Target, the bacterial ribonuclease VapC: MALLVDTCGWIEWLTDDTLAESFRPYLENIDRLVVPTAIQFELYKWVCRERDSEQALRVIALTEQGRVIPLSTALALYAAELAIEHKLSFADAIIYATARQADVQLVTSDDHFEGLPWVIYFPKKPRGEGPLAD

Starting binder, a nanobody of 119 residues: EVQLVESGGGLVQPGGSLRLSCAASGFAFSFFDMSWVRQAPGKGLEWVSYISYNGGTTNYADSVKGRFTISRDNSKNTLYLQMNSLRAEDTASYYCARKKILSDRLDVWGQGTLVTVSS

Computed backbone of the complex, before any changes:
Amino acid sequence: MALLVDTCGWIEWLTDDTLAESFRPYLENIDRLVVPTAIQFELYKWVCRERDSEQALRVIALTEQGRVIPLSTALALYAAELAIEHKLSFADAIIYATARQADVQLVTSDDHFEGLPWVIYFPKKPRGEGPLAD
Amino acid sequence: EVQLVESGGGLVQPGGSLRLSCAASGFAFSFFDMSWVRQAPGKGLEWVSYISYNGGTTNYADSVKGRFTISRDNSKNTLYLQMNSLRAEDTASYYCARKKILSDRLDVWGQGTLVTVSS
């Protein structure tokens, strides 16, 4: 079953953070994922900031295993309607519209999507300390 | 499954050399800073060395500086510790450990490999 994993899910998985285990089943088969170019933008920007452009390009190459969907005129207009209806930001509206157009569920920990149709929502967890933390 | 597996430990005479390896799996190794930590028999943990995710920055405990070299090969998901001029006080179990992103904590540890320096 095809799914769309939000940027926050990719980052949780890449950094092995508190929700990594929740997102891992959806990221085990990247070739079954829908990937909006808006998410590629967010991932590239985040990884460049936190690491470097070489690592960012490796992450983008990984996302290319999925079905990459660019922002078309039709998708942009649909996203604008969803943004007005659900009070979503620019990027969130494009991501949600992409999932709706592709007829897939959106998997996210972003609370702006909580309660929206066709969303699998994981609430964020407080970070725990490792057993050998200072 | 996130895993770190050390190897290369053994018995060596004072002044000798050993190279430890740590094979990483189940996570994006090249994204994480790494450390070596050791524990002498009956003692507490002692940090040994650190290397940044891309190998650009390394740091050493004063007790090993000039004798030990940390390195990594991100294409092989492997961390290394070259130990030269070994001394009896280097006898310990050596652990590789992963540094948690945006933290000073070490959140994933290997099982350890024993290094014994004895005549």

The site of interest on the target includes helical residues L14, T15, W46, V47, E50, R51, Q55, R58, V59 and L62, and loop residues D16, D17, D52 and R127. Nanobody positions are numbered sequentially along the chain, and CDR1, CDR2 and CDR3 are its binding loops.

All structures and binding outcomes here are computer predictions, not measurements. Each variant is made from, and compared with, the incumbent, the best design so far. The first incumbent is the starting binder, which the prediction cannot place reliably on the target.

## Variant 1: F32→V

Does F32→V, in CDR1, represent an improvement in binding to the target?

Result: No; predicted binding is neither better nor worse. Valine trades an aromatic ring for a small branched side chain, but the binder still has no dependable placement. The substitution is dropped.

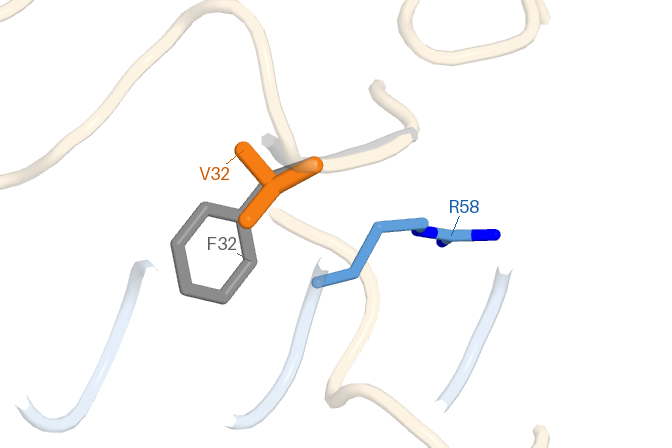
F32→V near target R58, with the old binder laid onto the new pose; in close-ups the old side chain is gray, the new one orange and target residues blue. These views use one predicted model apiece and draw its polar contacts as dashes; the text follows the consensus of the predictions, so the two can differ.

## Variant 2: F32→E and R105→T

Do F32→E in CDR1 and R105→T in CDR3 leave the target bound more firmly than the incumbent does?

Result: No, about as firmly, by prediction. The pair adds a negative charge and removes a positive one, yet no definite interface appears. Neither substitution is kept.

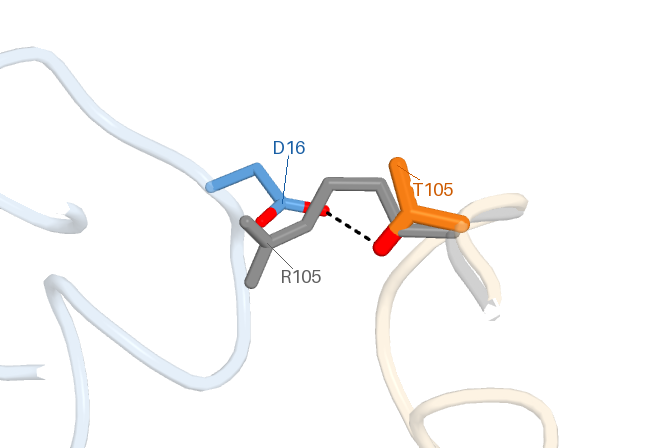
R105→T near target D16, with the old binder laid onto the new pose.

## Variant 3: R105→M

Does R105→M leave the binder's affinity as it was?

Result: Yes, predicted affinity is about the same. Methionine keeps a long, flexible side chain in CDR3 without arginine's charge. The pose stays uncertain, and the incumbent stands.

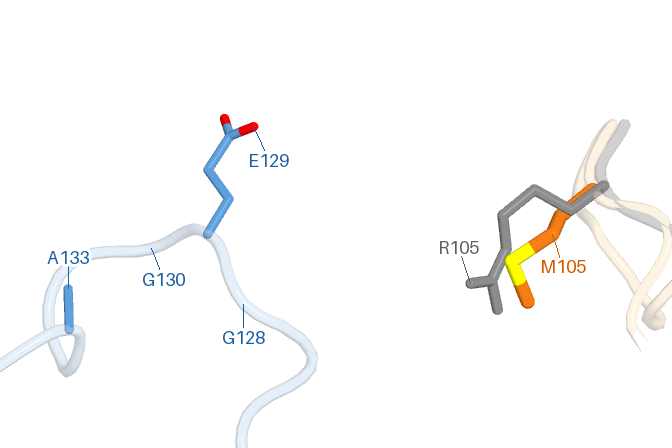
R105→M with target G128, E129, G130 and A133.

## Variant 4: Y53→I

Is the interaction with the target likely to be reinforced by Y53→I, in CDR2?

Result: No, it is predicted to be left much as is. Isoleucine removes tyrosine's ring and hydroxyl, but with neither design reliably docked, this says little about their value. Y53 stays.

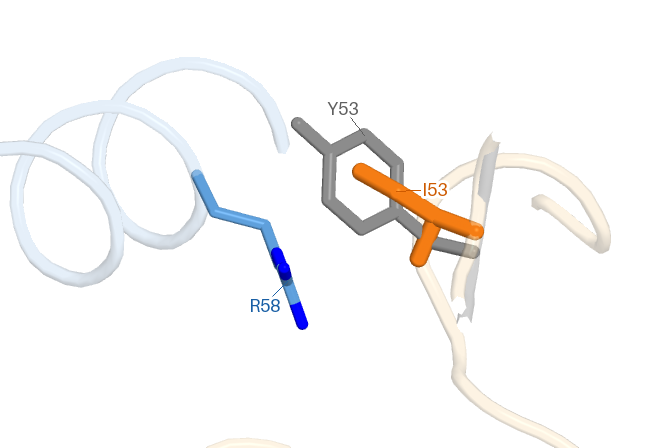
Y53→I near target R58, with the old binder laid onto the new pose.

## Variant 5: I101→N

Does I101→N, in CDR3, improve binding?

Result: No; computed binding is essentially level. Asparagine offers hydrogen bonding in place of a hydrophobic surface, but the binder settles on no clear position. I101 is retained.

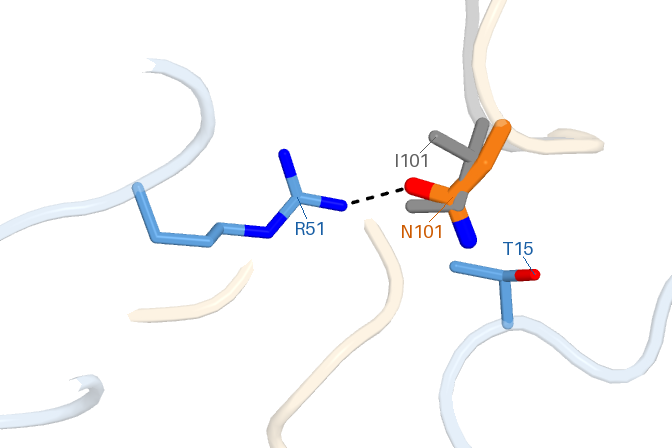
I101→N with target T15 and R51.

## Variant 6: R105→V

Is the target held more firmly with R105→V?

Result: No, the modelled hold is much the same. A short hydrophobic side chain leaves the pose as unresolved as the long methionine does, and it is not adopted.

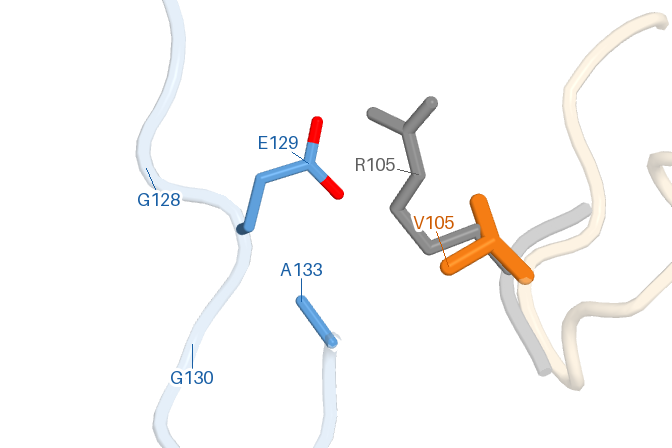
R105→V with target G128, E129, G130 and A133.

## Variant 7: R98→D

Is affinity preserved after R98→D, at the base of CDR3?

Result: Yes, expected affinity hardly moves. The charge is reversed, but without a trustworthy interface there is no way to tell which charge suits this position. R98 remains.

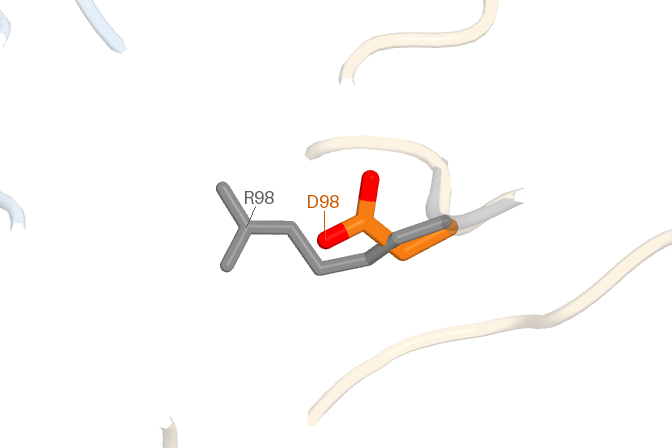
R98→D, with the old binder laid onto the new pose and no target residue close enough to draw.

## Variant 8: R105→I

Is R105→I likely to strengthen the interaction?

Result: No, the prediction leaves it about where it was. Like methionine and valine, isoleucine yields no settled pose, which suggests that a hydrophobic residue here is not enough to anchor the binder. The starting design is still the incumbent.

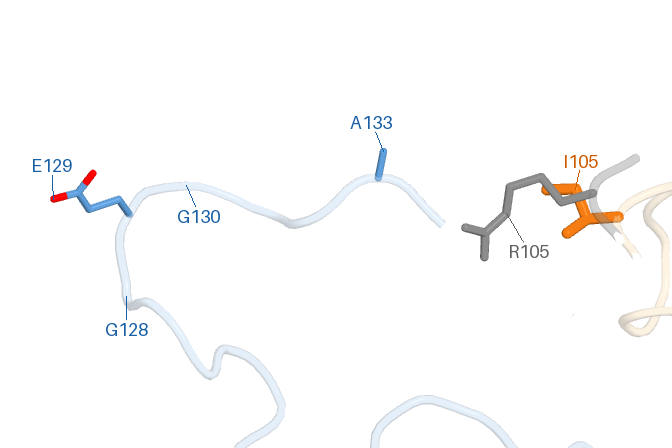
R105→I with target G128, E129, G130 and A133.

## Variant 9: L102→W

Does L102→W, in CDR3, represent an improvement in binding?

Result: Yes, a large predicted improvement. The leucine design has no reliable placement, whereas W102 rests against target W46 and E50 and forms a hydrogen bond with E50.

Tryptophan combines a broad aromatic face with a ring NH that can donate a hydrogen bond. That plausibly suits a patch where an aromatic residue lies beside an acidic one, and gives the loop an anchor. This variant becomes the incumbent.

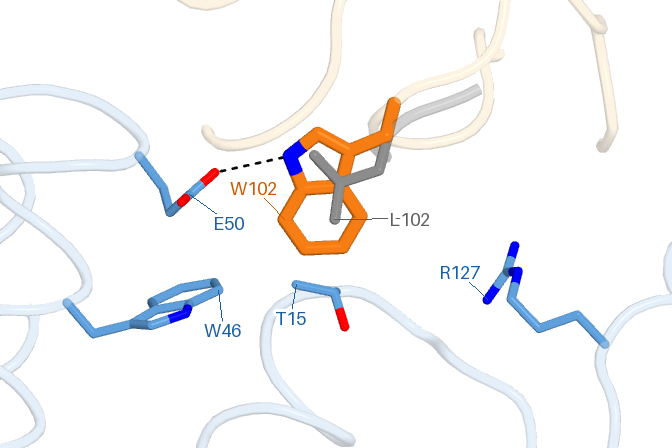
L102→W with target T15, W46, E50 and R127.

## Variant 10: A28→Y and Y53→R

Do A28→Y in CDR1 and Y53→R in CDR2 leave the target bound more firmly?

Result: No, far less firmly in the prediction. In the incumbent, A28 only grazes target L14, while Y53 lies against target R51 and Q55 and hydrogen-bonds to D52. The variant loses its defined pose.

An arginine beside target R51 could suffer charge repulsion, or the larger residue at 28 could be hard to fit. The pair cannot separate these explanations, and both substitutions are discarded.

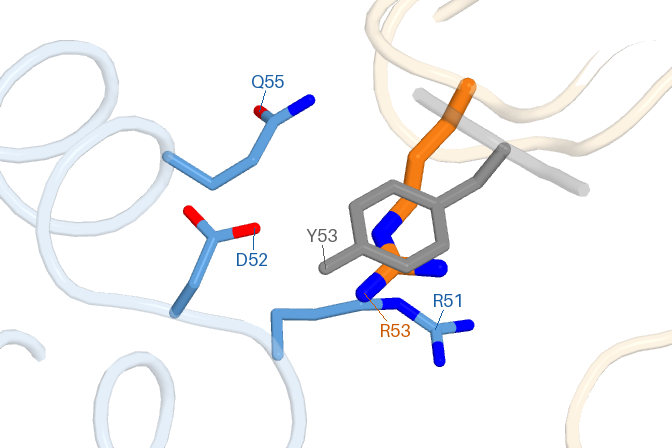
Y53→R with target R51, D52 and Q55.

## Variant 11: I101→Y

Does I101→Y leave the binder's affinity unchanged?

Result: No, predicted affinity increases. I101 contacts only target T15. Y101 keeps that contact, reaches W46 and R51, and hydrogen-bonds to E50. Its ring probably supplies the extra packing, with a hydroxyl well suited to the glutamate.

Next door, binder W102 gives up its hydrogen bond to E50 and instead touches and hydrogen-bonds to target D17, so each aromatic residue has its own acidic partner. The backbone of binder G26 also gains a hydrogen bond to target R24. Y101 joins W102 in the incumbent.

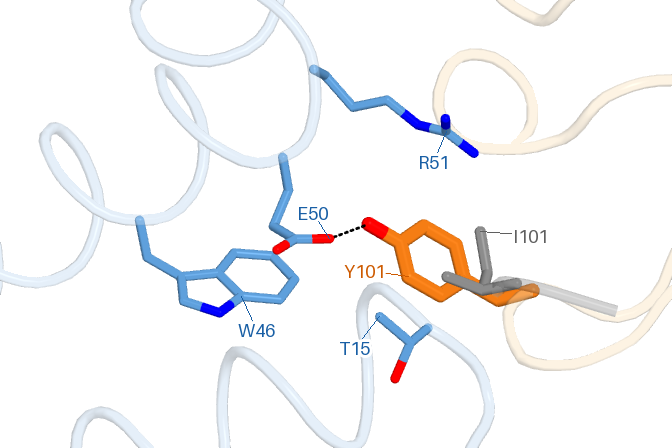
I101→Y with target T15, W46, E50 and R51.

## Variant 12: F31→Y

Is the interaction likely to be reinforced by F31→Y, in CDR1?

Result: No, it is predicted to be severely undermined. F31 nestles among target L14, V47, R51 and V59, and its backbone hydrogen-bonds to R51. With tyrosine, the binder can no longer be placed with confidence.

The only addition is a hydroxyl. A likely explanation is that this largely hydrophobic pocket lacks the room, or a polar partner, for it. F31 stays.

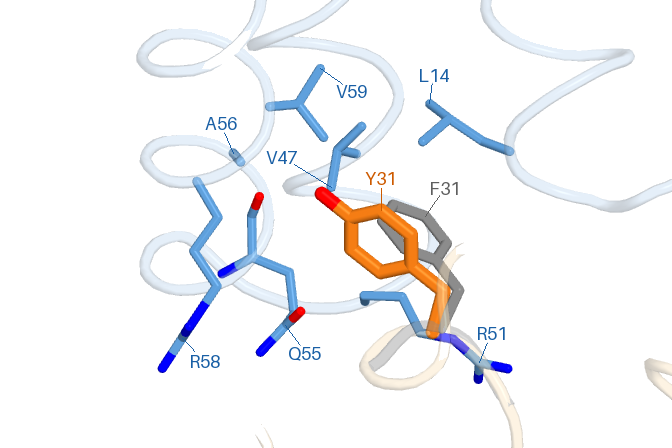
F31→Y laid onto the earlier design's pose, with target L14, V47, R51, Q55, R58 and V59 among the residues drawn.

## Variant 13: Y101→L

Does Y101→L represent an improvement in binding?

Result: No, a large predicted regression. Y101 contacts target T15, W46 and R51 and hydrogen-bonds to E50, while the leucine variant has no dependable pose.

Losing the ring and hydroxyl probably contributes. However, the similar isoleucine supports a pose in an earlier incumbent, so the contacts do not explain the size of this fall. Y101 is kept.

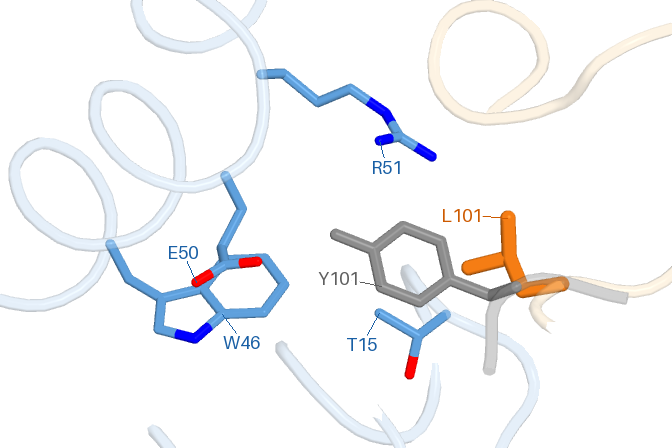
Y101→L with target T15, W46, E50 and R51.

## Variant 14: A28→Y and Y53→W

With A28→Y and Y53→W together, is the target bound more firmly than by the incumbent?

Result: Yes, more firmly, as modelled. A28 touches only target L14, while Y28 spreads across the hydrophobic patch of L14, V59 and L62. W53 keeps tyrosine's contacts with target R51, D52 and Q55, but loses its hydrogen bonds to D52 and the R51 backbone. Binder F31 also gains contact with target W46.

Broader packing appears to outweigh the lost hydrogen bonds, though neither substitution can be credited alone. Since Y28 fits here, arginine becomes the likelier cause of the loss in variant 10, with the caveat that position 101 also differs. Both substitutions enter the incumbent.

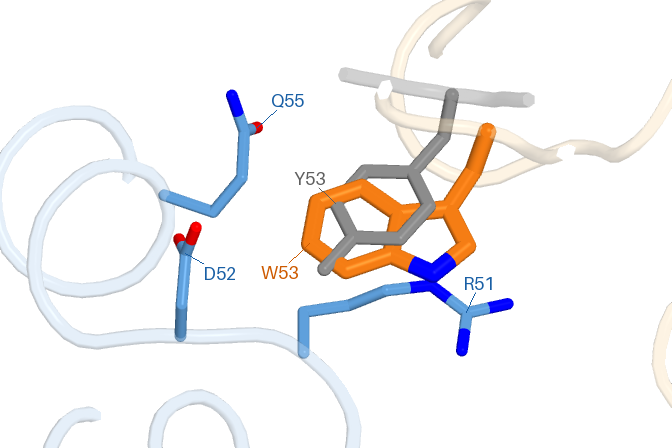
Y53→W with target R51, D52 and Q55.

## Variant 15: Y101→A

Does Y101→A leave affinity intact?

Result: No, predicted affinity drops. Alanine just brushes target T15, giving up tyrosine's contacts with W46 and R51 and its hydrogen bond to E50. Binder W102 loses its hold on target D17, and F31 loses V59. New contacts, from binder Y28 to Q55, F31 to T15 and W102 to E50, evidently fail to compensate.

Tyrosine thus seems to support its neighbors as well as making its own contacts. The pose survives, unlike with leucine, although that comparison spans different incumbents. The substitution is rejected.

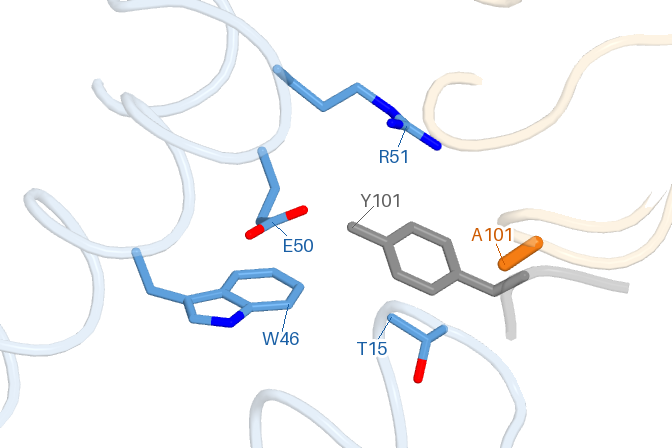
Y101→A with target T15, W46, E50 and R51.

## Variant 16: Y28→D and Y101→N

Are Y28→D and Y101→N likely to reinforce the interaction?

Result: No, they are predicted to weaken it greatly. The incumbent's Y28 covers target L14, V59 and L62, and its Y101 bridges T15, W46, E50 and R51. The variant has no reliable placement.

Aspartate would bring a charge to a hydrophobic patch, and asparagine is probably too short to span tyrosine's partners. Either or both could be responsible, and neither is kept.

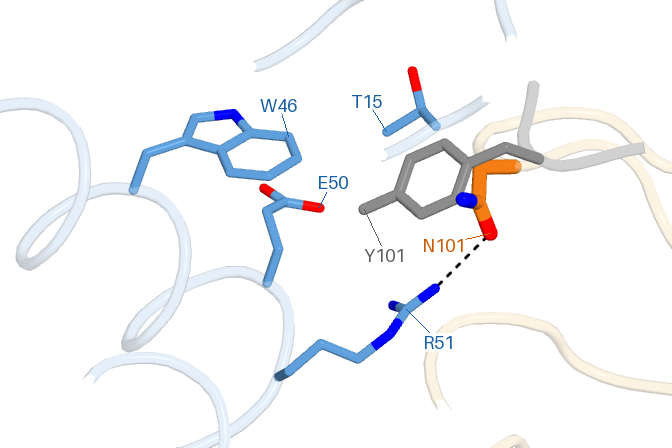
Y101→N with target T15, W46, E50 and R51.

## Variant 17: Y101→K and L106→F

Do Y101→K and L106→F, both in CDR3, improve binding?

Result: No, the prediction shows a large regression. Of tyrosine's partners, K101 retains only target T15, and despite its positive charge it forms no salt bridge with E50. Binder W102 again lets go of target D17, and F31 exchanges V59 for T15.

Position 106 makes no consistent target contact as either leucine or phenylalanine. The visible losses center on 101, but an indirect effect of F106 on the loop cannot be excluded. The incumbent stands.

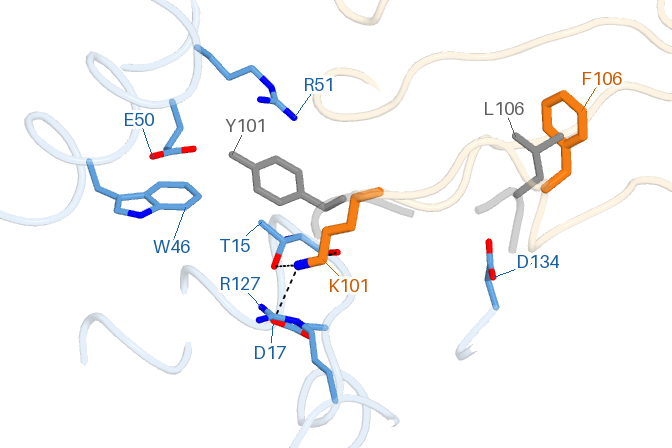
Y101→K and L106→F with target T15, D17, W46, E50, R51, R127 and D134.

## The final design

The best design overall is variant 14, carrying A28→Y, Y53→W, I101→Y and L102→W. It has a confidently modelled interface and is predicted to bind far better than the starting nanobody.

Final sequence: EVQLVESGGGLVQPGGSLRLSCAASGFYFSFFDMSWVRQAPGKGLEWVSYISWNGGTTNYADSVKGRFTISRDNSKNTLYLQMNSLRAEDTASYYCARKKYWSDRLDVWGQGTLVTVSS

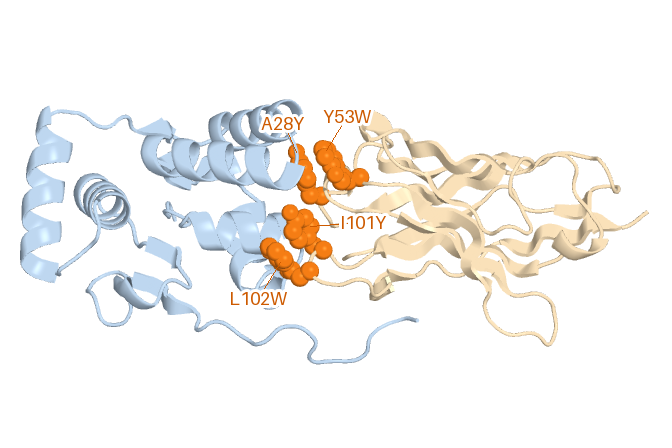
The whole final complex, with the target pale blue, the binder pale orange and side chains that differ from the start as orange spheres.

## What this target wants from a binder

The predictions favor aromatic side chains, each matched to its surroundings. In CDR3, tryptophan at 102 establishes the pose, and in the final design it contacts target T15, D17, W46 and R127, with a hydrogen bond to D17. Tyrosine is the best residue tried at 101, combining contact with target T15, W46 and R51 with a hydrogen bond to E50.

In CDR1, they favor phenylalanine at 31, among target L14, W46, V47, R51 and V59. Tyrosine at 28, over target L14, V59 and L62, is favored together with tryptophan at CDR2 position 53, against R51, D52 and Q55.

Other starting residues complete the modelled interface: binder S30 hydrogen-bonds to target Q55, F32 touches T15, and R98 forms a salt bridge with D16. Their importance is untested in a docked design.

The predictions argue against adding a hydroxyl at 31 or replacing Y101 with a small or aliphatic residue. Arginine at 53, aspartate at 28, and asparagine or lysine in place of Y101 are also suspect, although each loses only as part of a pair.